Reading a nanobody interface on an anti-sigma factor antagonist

The surface covered by the binder is a largely helical patch, edged by loops, on an anti-sigma factor antagonist from Jatrophihabitans. The binder is a 117-residue nanobody, numbered sequentially along its chain rather than by an antibody scheme. All structures and binding outcomes here are computed, and none has been measured.

Target sequence: MSSLSLSARRENGTAVLSLDGELDLATVPALRDTALAELGEPGTATLVLDLARLTFLDSTGIGCWIELRNHAEGAGKELALRAVPAAARRTVTIAGLAPVFGIDAS

Starting nanobody: QVQLQESGGGLVQPGGSLRLSCAASGSISSFIIMGWYRQAPGKQRELVAAIFDSESAYYADSVKGRFTISRDNAKNTVYLQMNSLKPEDTAVYYCTALHGFYGEEYWGQGTQVTVSS

In silico complex, binder last:
């Protein structure tokens, strides 16, 4: 059974949400709900997803990042990714989405 | 292998609509991302819209609110509904499909969309 642990911290208008574990169809709802709550905070201008401890990712996870980015943009806020796994970086780069998340193509 | 076949391009007046279709055929039956690029004369290709197998979608700012991407996974087909077309939408539109994180990206041969003022 897949699991995902989420932890958040805030500093100077930035919320950092750290993902630990597996991001897939079963765990996407937890990420979505937590990230939307962070984006709803009046003092938050940027939400950063820290992916350093992510151990599994599929396309539903990346789809969730797109939905969150769309929501942030609609609220005048920004979504950014940190420590993006190599497979995800390749996938978003090939699909032309790397600039959307501020990911370099290397 | 995989072949992508676009259809639905053509000549339309400003304010008009077109619906592009792109069907994937061949040995691969699933794609994690399907999408549309366009290239106007003298310009680089730009991503117009992309849709994930979860149906989450991305749109370029220049088309947001006017274009809608959708997919039919059973038919391995992606669509682009283009409304309120403008002369600046004139381009060759290319269909793309990506198979998996470690798979290949496939491209169609393109279909011309011309919006005459």
């Amino acid at each position: 059974m897949s699991s995902l642990s989420l932890s958040a911290r805030r500093e100077n208008g930035t919320a950092v949400l750290s993902l630990d574990g597996e991001l897939d169809l079963a765990t996407v709802p937890a990420l979505r709900d937590t990230a939307l709550a962070e984006l709803g905070e009046p003092g938050t201008a940027t939400l950063v997803l820290d992916l350093a401890r992510l151990t599994f990712l599929d396309s539903t996870g990346i789809g969730c990042w797109i939905e969150l980015r769309n929501h942030a943009e609609g609220a005048g806020k920004e979504l950014a990714l940190r420590a993006v796994p190599a497979a995800a970086r390749r996938t978003v780069t090939i699909a032309g989405l790397a600039p959307v998340f501020g990911i370099d193509a290397s | 292998q995989v072949q992508l076949q676009e259809s639905g391009g053509g000549l339309v007046q400003p304010g008009g609509s077109l619906r592009l279709s792109c069907a994937a055929s061949g040995s691969i039956s699933s794609f994690i991302i399907m999408g549309w690029y366009r290239q106007a004369p003298g310009k680089q290709r730009e991503l117009v819209a992309a849709i994930f197998d979860s149906e989450s979608a991305y749109y370029a700012d220049s088309v947001k609110g006017r274009f809608t991407i959708s997919r039919d996974n059973a038919k391995n087909t992606v669509y682009l509904q283009m409304n309120s077309l403008k002369p600046e939408d004139t381009a060759v539109y290319y269909c793309t499909a990506l198979h998996g994180f470690y798979g290949e990206e496939y491209w169609g041969q393109g279909t011309q969309v011309t919006v005459s003022s």

Each candidate makes one mutation in the nanobody and is compared with the reference, the best design so far, which is initially the starting sequence.

Problem. In CDR2, S56 lies against target G63 and E67, hydrogen bonding to the G63 backbone and to E67. Does S56V cost us any predicted binding?

Solution. No, it gains predicted binding, and S56V joins the reference. Valine rests against target I66 and E67. The serine's hydrogen bonds disappear, as does one from binder D53 to target S59, so nonpolar contact with this helix seems to be worth more than those bonds.

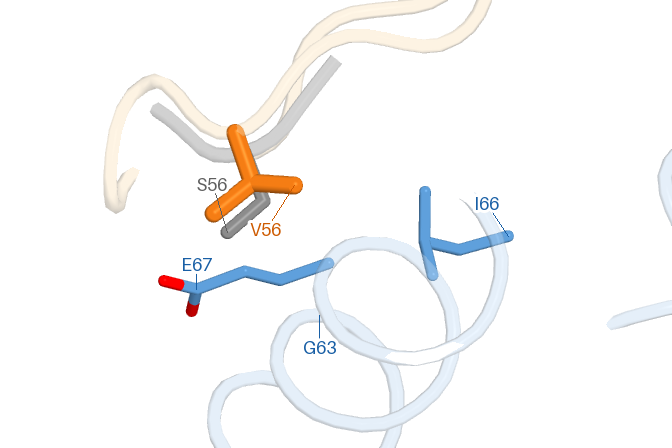
S56V beside target G63, I66 and E67, with the old side chain gray, the new one orange and target residues blue. The close-ups each come from a single predicted structure, whose polar contacts are dashed; the description keeps to bonds found in a majority of the models.

Problem. In CDR3, F101 nestles among target L57, D58, I62, A87, A88 and T91, and its backbone hydrogen bonds to T91. Is F101R predicted to strengthen or weaken binding?

Solution. It is predicted to weaken it greatly. Arginine reaches only target F56 and D58, and binder Y37 loses its hydrogen bond to the target A95 backbone. A charged group is probably a poor substitute for the ring in this mostly nonpolar pocket.

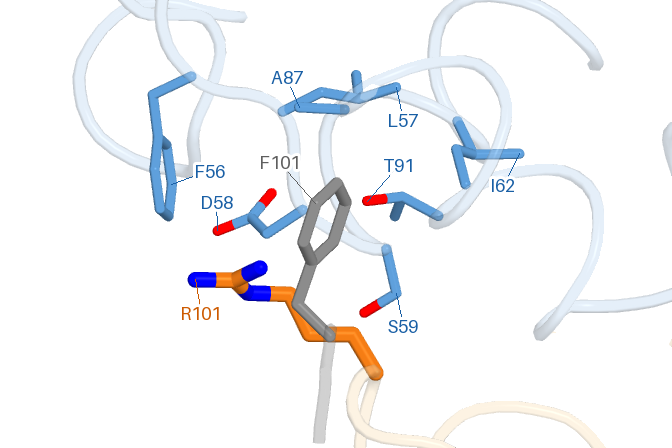
F101R with target F56, L57, D58, I62, A87 and T91.

Problem. F101Y keeps the ring that sits between target L57, I62 and T91 but adds a hydroxyl. Is this candidate expected to retain less affinity than the reference?

Solution. Yes, far less is expected. No reliable binding arrangement emerges, so there are no new contacts to read. The pocket may lack room or a partner for a polar tip.

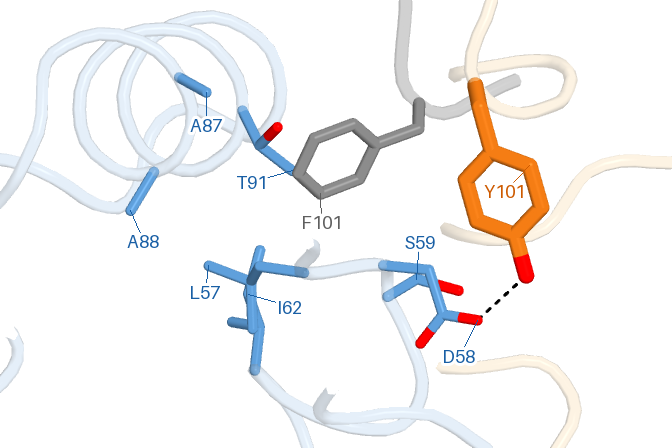
F101Y with target L57, D58, I62, A87, A88 and T91.

Problem. E105 in CDR3 leans on target I94. How does E105K affect predicted recognition of the target?

Solution. Predicted recognition improves, and the reference becomes S56V/E105K. Lysine keeps the I94 contact and adds a hydrogen bond to that residue's backbone. The benefit may come less from this bond than from removing a negative charge near the end of a target helix, where backbone carbonyls tend to be exposed.

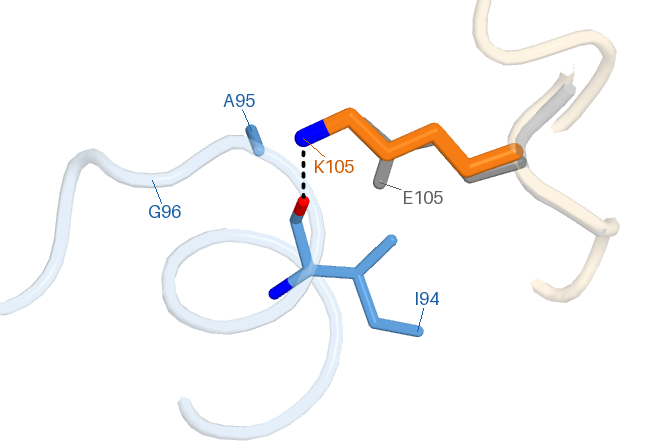
E105K with target I94, A95 and G96.

Problem. Y102 in CDR3 contacts target A87. Is Y102T predicted to be harmful or helpful?

Solution. Harmful, apparently. Threonine gives up A87 and only grazes target T91, probably because it is too short to cover the surface the ring reaches.

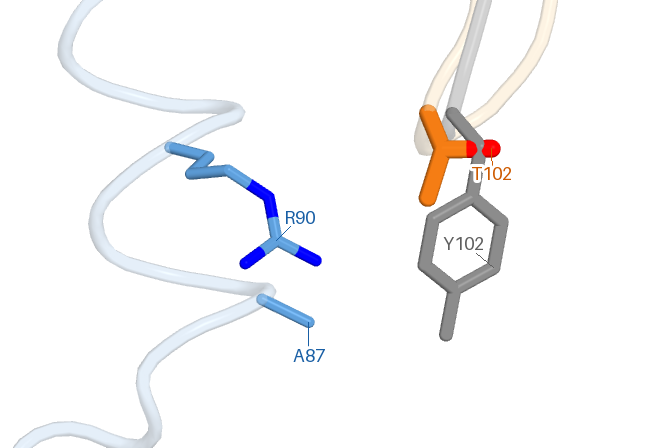
Y102T with target A87 and R90.

Problem. A57 in CDR2 hydrogen bonds to target N70 through its backbone. Is it true that A57I would leave predicted binding unaffected?

Solution. No, predicted binding drops. The backbone bond survives, but the larger side chain finds no target partner. Other contacts shift both ways, with binder F101 gaining target S59 while losing L57 and A87. The branched residue may disturb how the nanobody sits, though the contacts leave the cause unclear.

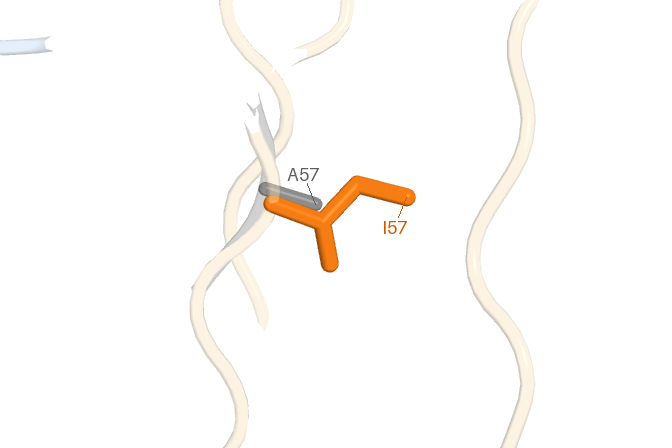
A57I, with no target residue near enough to be drawn.

Problem. Y58 in CDR2 lies across target L97 and V100. Does Y58D carry a cost in predicted binding?

Solution. Yes, much of the predicted binding is lost, and the complex cannot be modelled with confidence. A short, charged aspartate is presumably ill suited to covering these hydrophobic side chains.

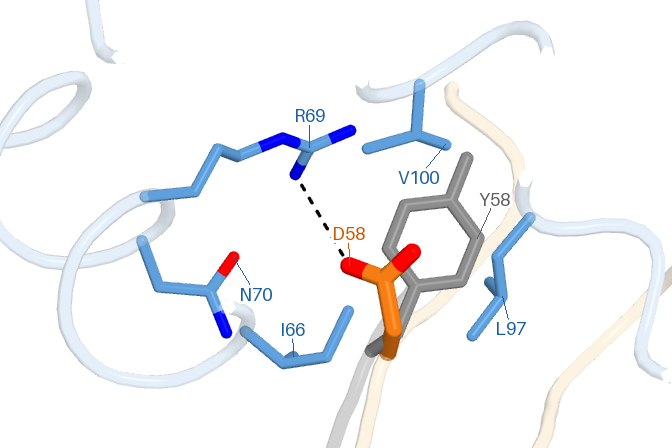
Y58D with target I66, R69, N70, L97 and V100.

Problem. Y58R puts a long, positive side chain in place of the same ring on target L97 and V100. Should it strengthen or weaken predicted binding?

Solution. It weakens predicted binding sharply, again without a trustworthy model of the complex. Since both charges fare badly, the loss of the ring's broad nonpolar face is the likely common cause.

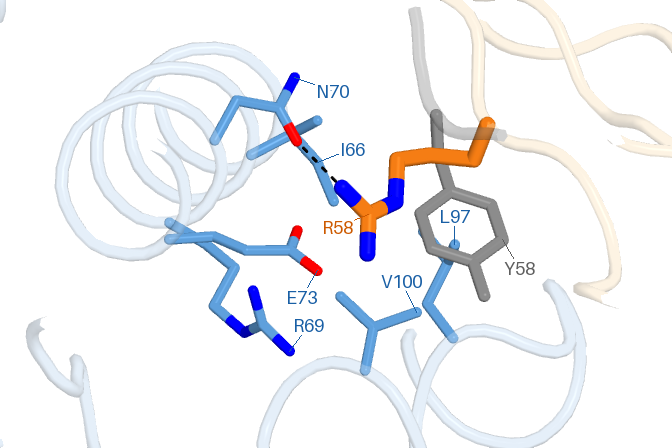
Y58R with target I66, R69, N70, E73, L97 and V100.

Problem. F52 in CDR2 touches target I62, G63, I66 and L97. Does the F52M candidate retain less predicted affinity than the reference?

Solution. No, it retains about the same, and the reference keeps F52. Methionine holds target I62, G63 and I66 and adds S59, although both it and binder L47 lose touch with target L97. Its flexible, nonpolar chain seems able to follow the helix much as the ring does.

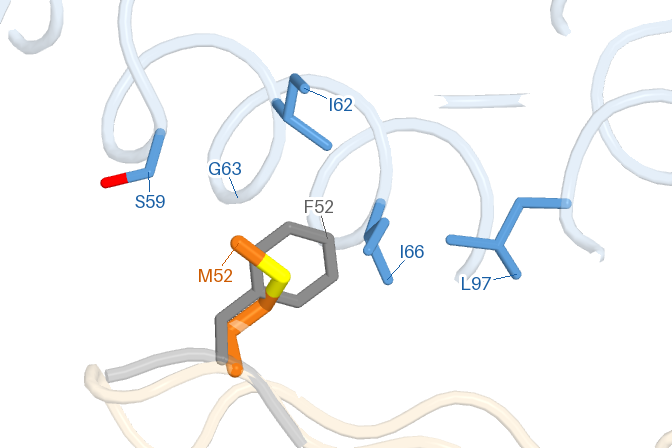
F52M with target S59, I62, G63, I66 and L97.

Problem. What does F52L, at that same site against target I62, G63, I66 and L97, do to modelled recognition?

Solution. Modelled recognition suffers. Leucine touches only target I62, and the bond from binder A57 to target N70 disappears. Being hydrophobic is evidently not enough, and the shorter, branched chain probably cannot span the site.

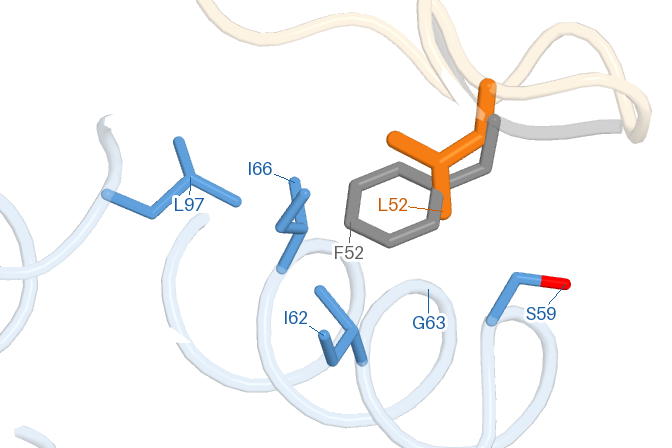
F52L with target S59, I62, G63, I66 and L97.

Problem. F52W enlarges the ring that meets target I62, G63, I66 and L97. Is it expected to harm or help?

Solution. It is expected to do great harm. Tryptophan keeps all these neighbours and even hydrogen bonds to the target S59 backbone, so its own contacts do not explain the result. Its bulk may displace the rest of the interface, since binder F101 shifts from target L57 and A87 toward S59 and I94, and binder L47 leaves target G96.

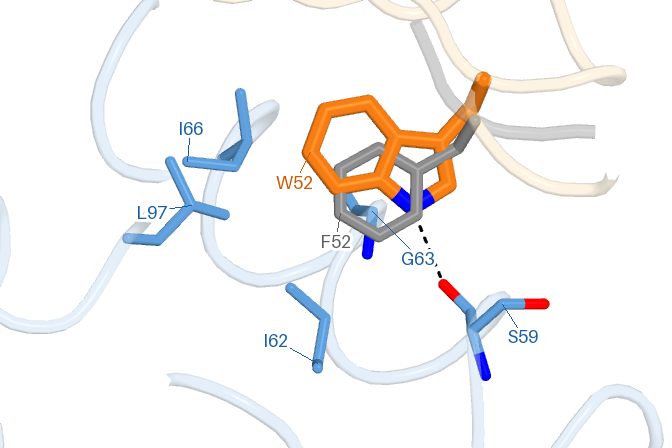
F52W with target S59, I62, G63, I66 and L97.

Problem. I32 in CDR1 rests on target S59. Would I32H leave predicted binding unchanged?

Solution. No, predicted binding falls. Histidine still touches S59, but binder L47 loses target G96 and L97, and binder F101 loses target A87. The effect looks indirect, perhaps because isoleucine helps position the neighbouring loops.

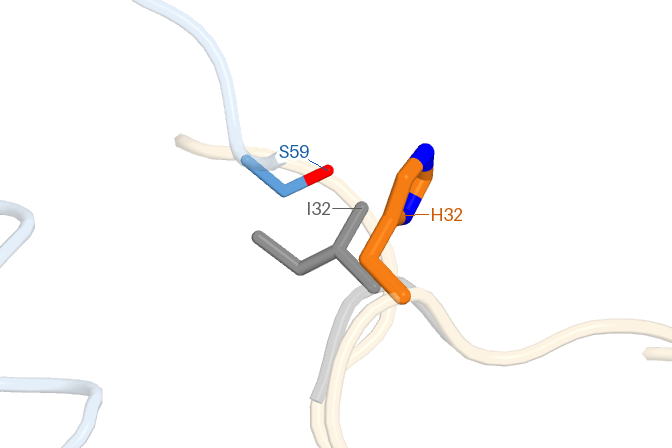
I32H with target S59.

Problem. L98 in CDR3 sits against target I94. Does L98R cost us anything in computed binding?

Solution. Yes, the computed loss is large, and no dependable bound structure is found. Arginine probably brings too much length and charge to a close nonpolar contact.

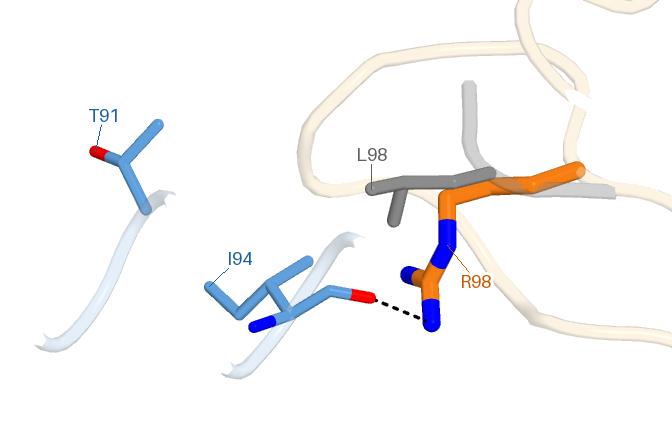
L98R with target T91 and I94.

Problem. G103 in CDR3 just brushes target R90 and I94. Is G103R predicted to strengthen or weaken binding?

Solution. It is predicted to weaken it. Arginine makes only a glancing contact with target I94. The loop may need glycine's flexibility, or the new charge may be unwelcome near target R90; the contacts do not settle which.

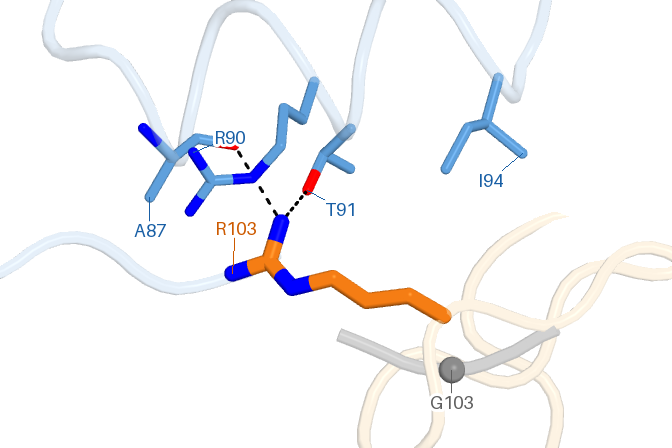
G103R with target A87, R90, T91 and I94.

Problem. Y58T replaces the ring on target L97 and V100 with a small, uncharged side chain. Is less affinity expected than for the reference?

Solution. Yes, less is expected, though the drop is milder than with aspartate or arginine. Threonine touches target I66 instead, and binder L47 loses target G96 and L97. This suggests that losing the ring is costly and that adding charge compounds the cost.

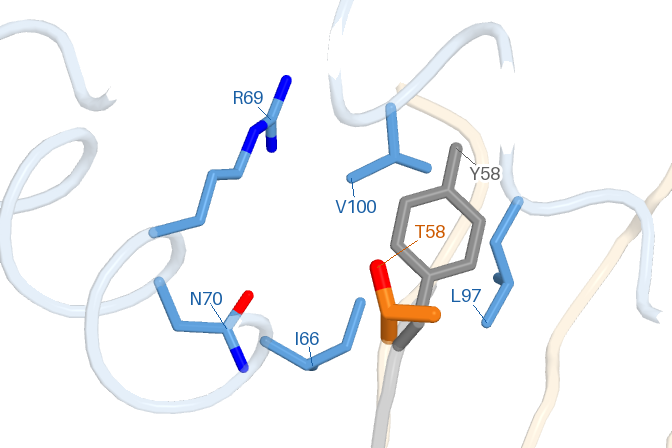
Y58T with target I66, R69, N70, L97 and V100.

Problem. K105 touches target I94 and hydrogen bonds to its backbone. Can you explain the effect of K105L on predicted recognition?

Solution. Predicted recognition looks essentially the same, and lysine stays in the reference. Leucine keeps the I94 contact without the hydrogen bond, while the backbones of binder Y102 and G103 gain bonds to target R90. Positive charge thus seems dispensable, which fits the idea that removing glutamate is what helps.

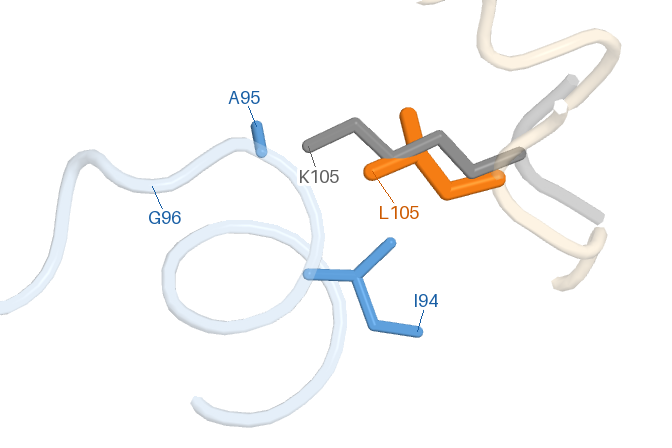
K105L with target I94, A95 and G96.

Problem. L98F swaps the leucine against target I94 for an aromatic ring. Is the predicted effect harmful or helpful?

Solution. Very harmful, apparently. Phenylalanine touches target T91 as well as I94, so lost contact is not the explanation. Together with the arginine result, this suggests there is little room for anything larger than leucine.

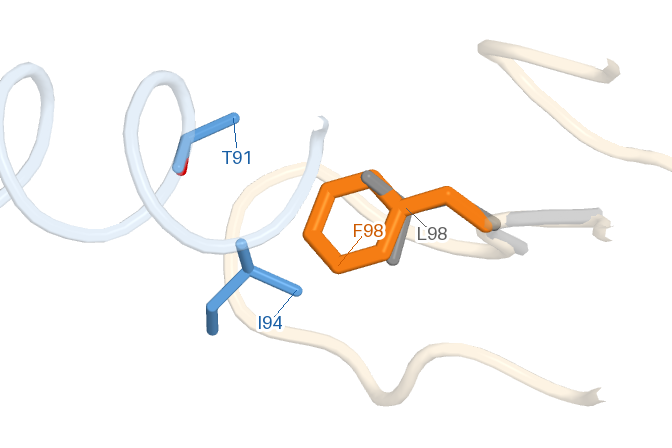
L98F with target T91 and I94.

The best design overall is S56V/E105K, which has a confidently modelled interface and is predicted to bind better than the starting nanobody.

Final sequence: QVQLQESGGGLVQPGGSLRLSCAASGSISSFIIMGWYRQAPGKQRELVAAIFDSEVAYYADSVKGRFTISRDNAKNTVYLQMNSLKPEDTAVYYCTALHGFYGEKYWGQGTQVTVSS

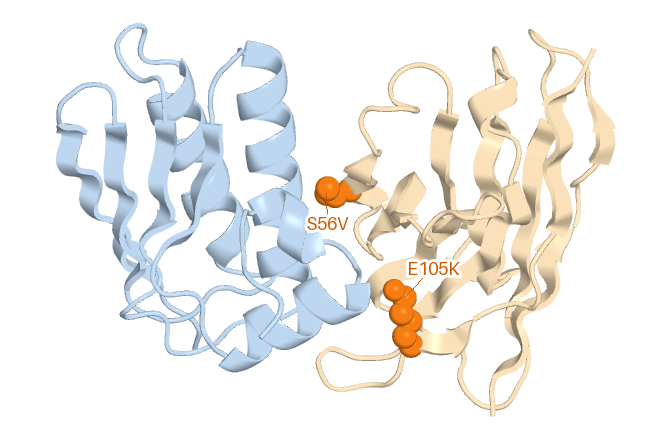
The final complex, with the target pale blue, the binder pale orange and the side chains changed from the start as orange spheres.

The predictions favor well-fitted nonpolar contact with this target. Binder F101, Y58, F52 and L98 appear to carry the interface. Position 101 wants phenylalanine in the pocket by target L57, I62 and T91, and position 58 wants tyrosine over target L97 and V100. Position 52 takes phenylalanine or methionine along target I62, G63 and I66, while position 98 wants leucine against target I94.

Around this core, the predictions prefer valine to serine at binder position 56, and lysine or leucine to glutamate at 105. They also favor keeping binder I32, A57, Y102 and G103. The changes to avoid are charge at 58, 98 or 101, a hydroxyl on the ring at 101, larger side chains at 52 or 98, and shorter ones at 52, 58 or 102. At the tight sites, a side chain can touch more of the target and still give much weaker predicted binding.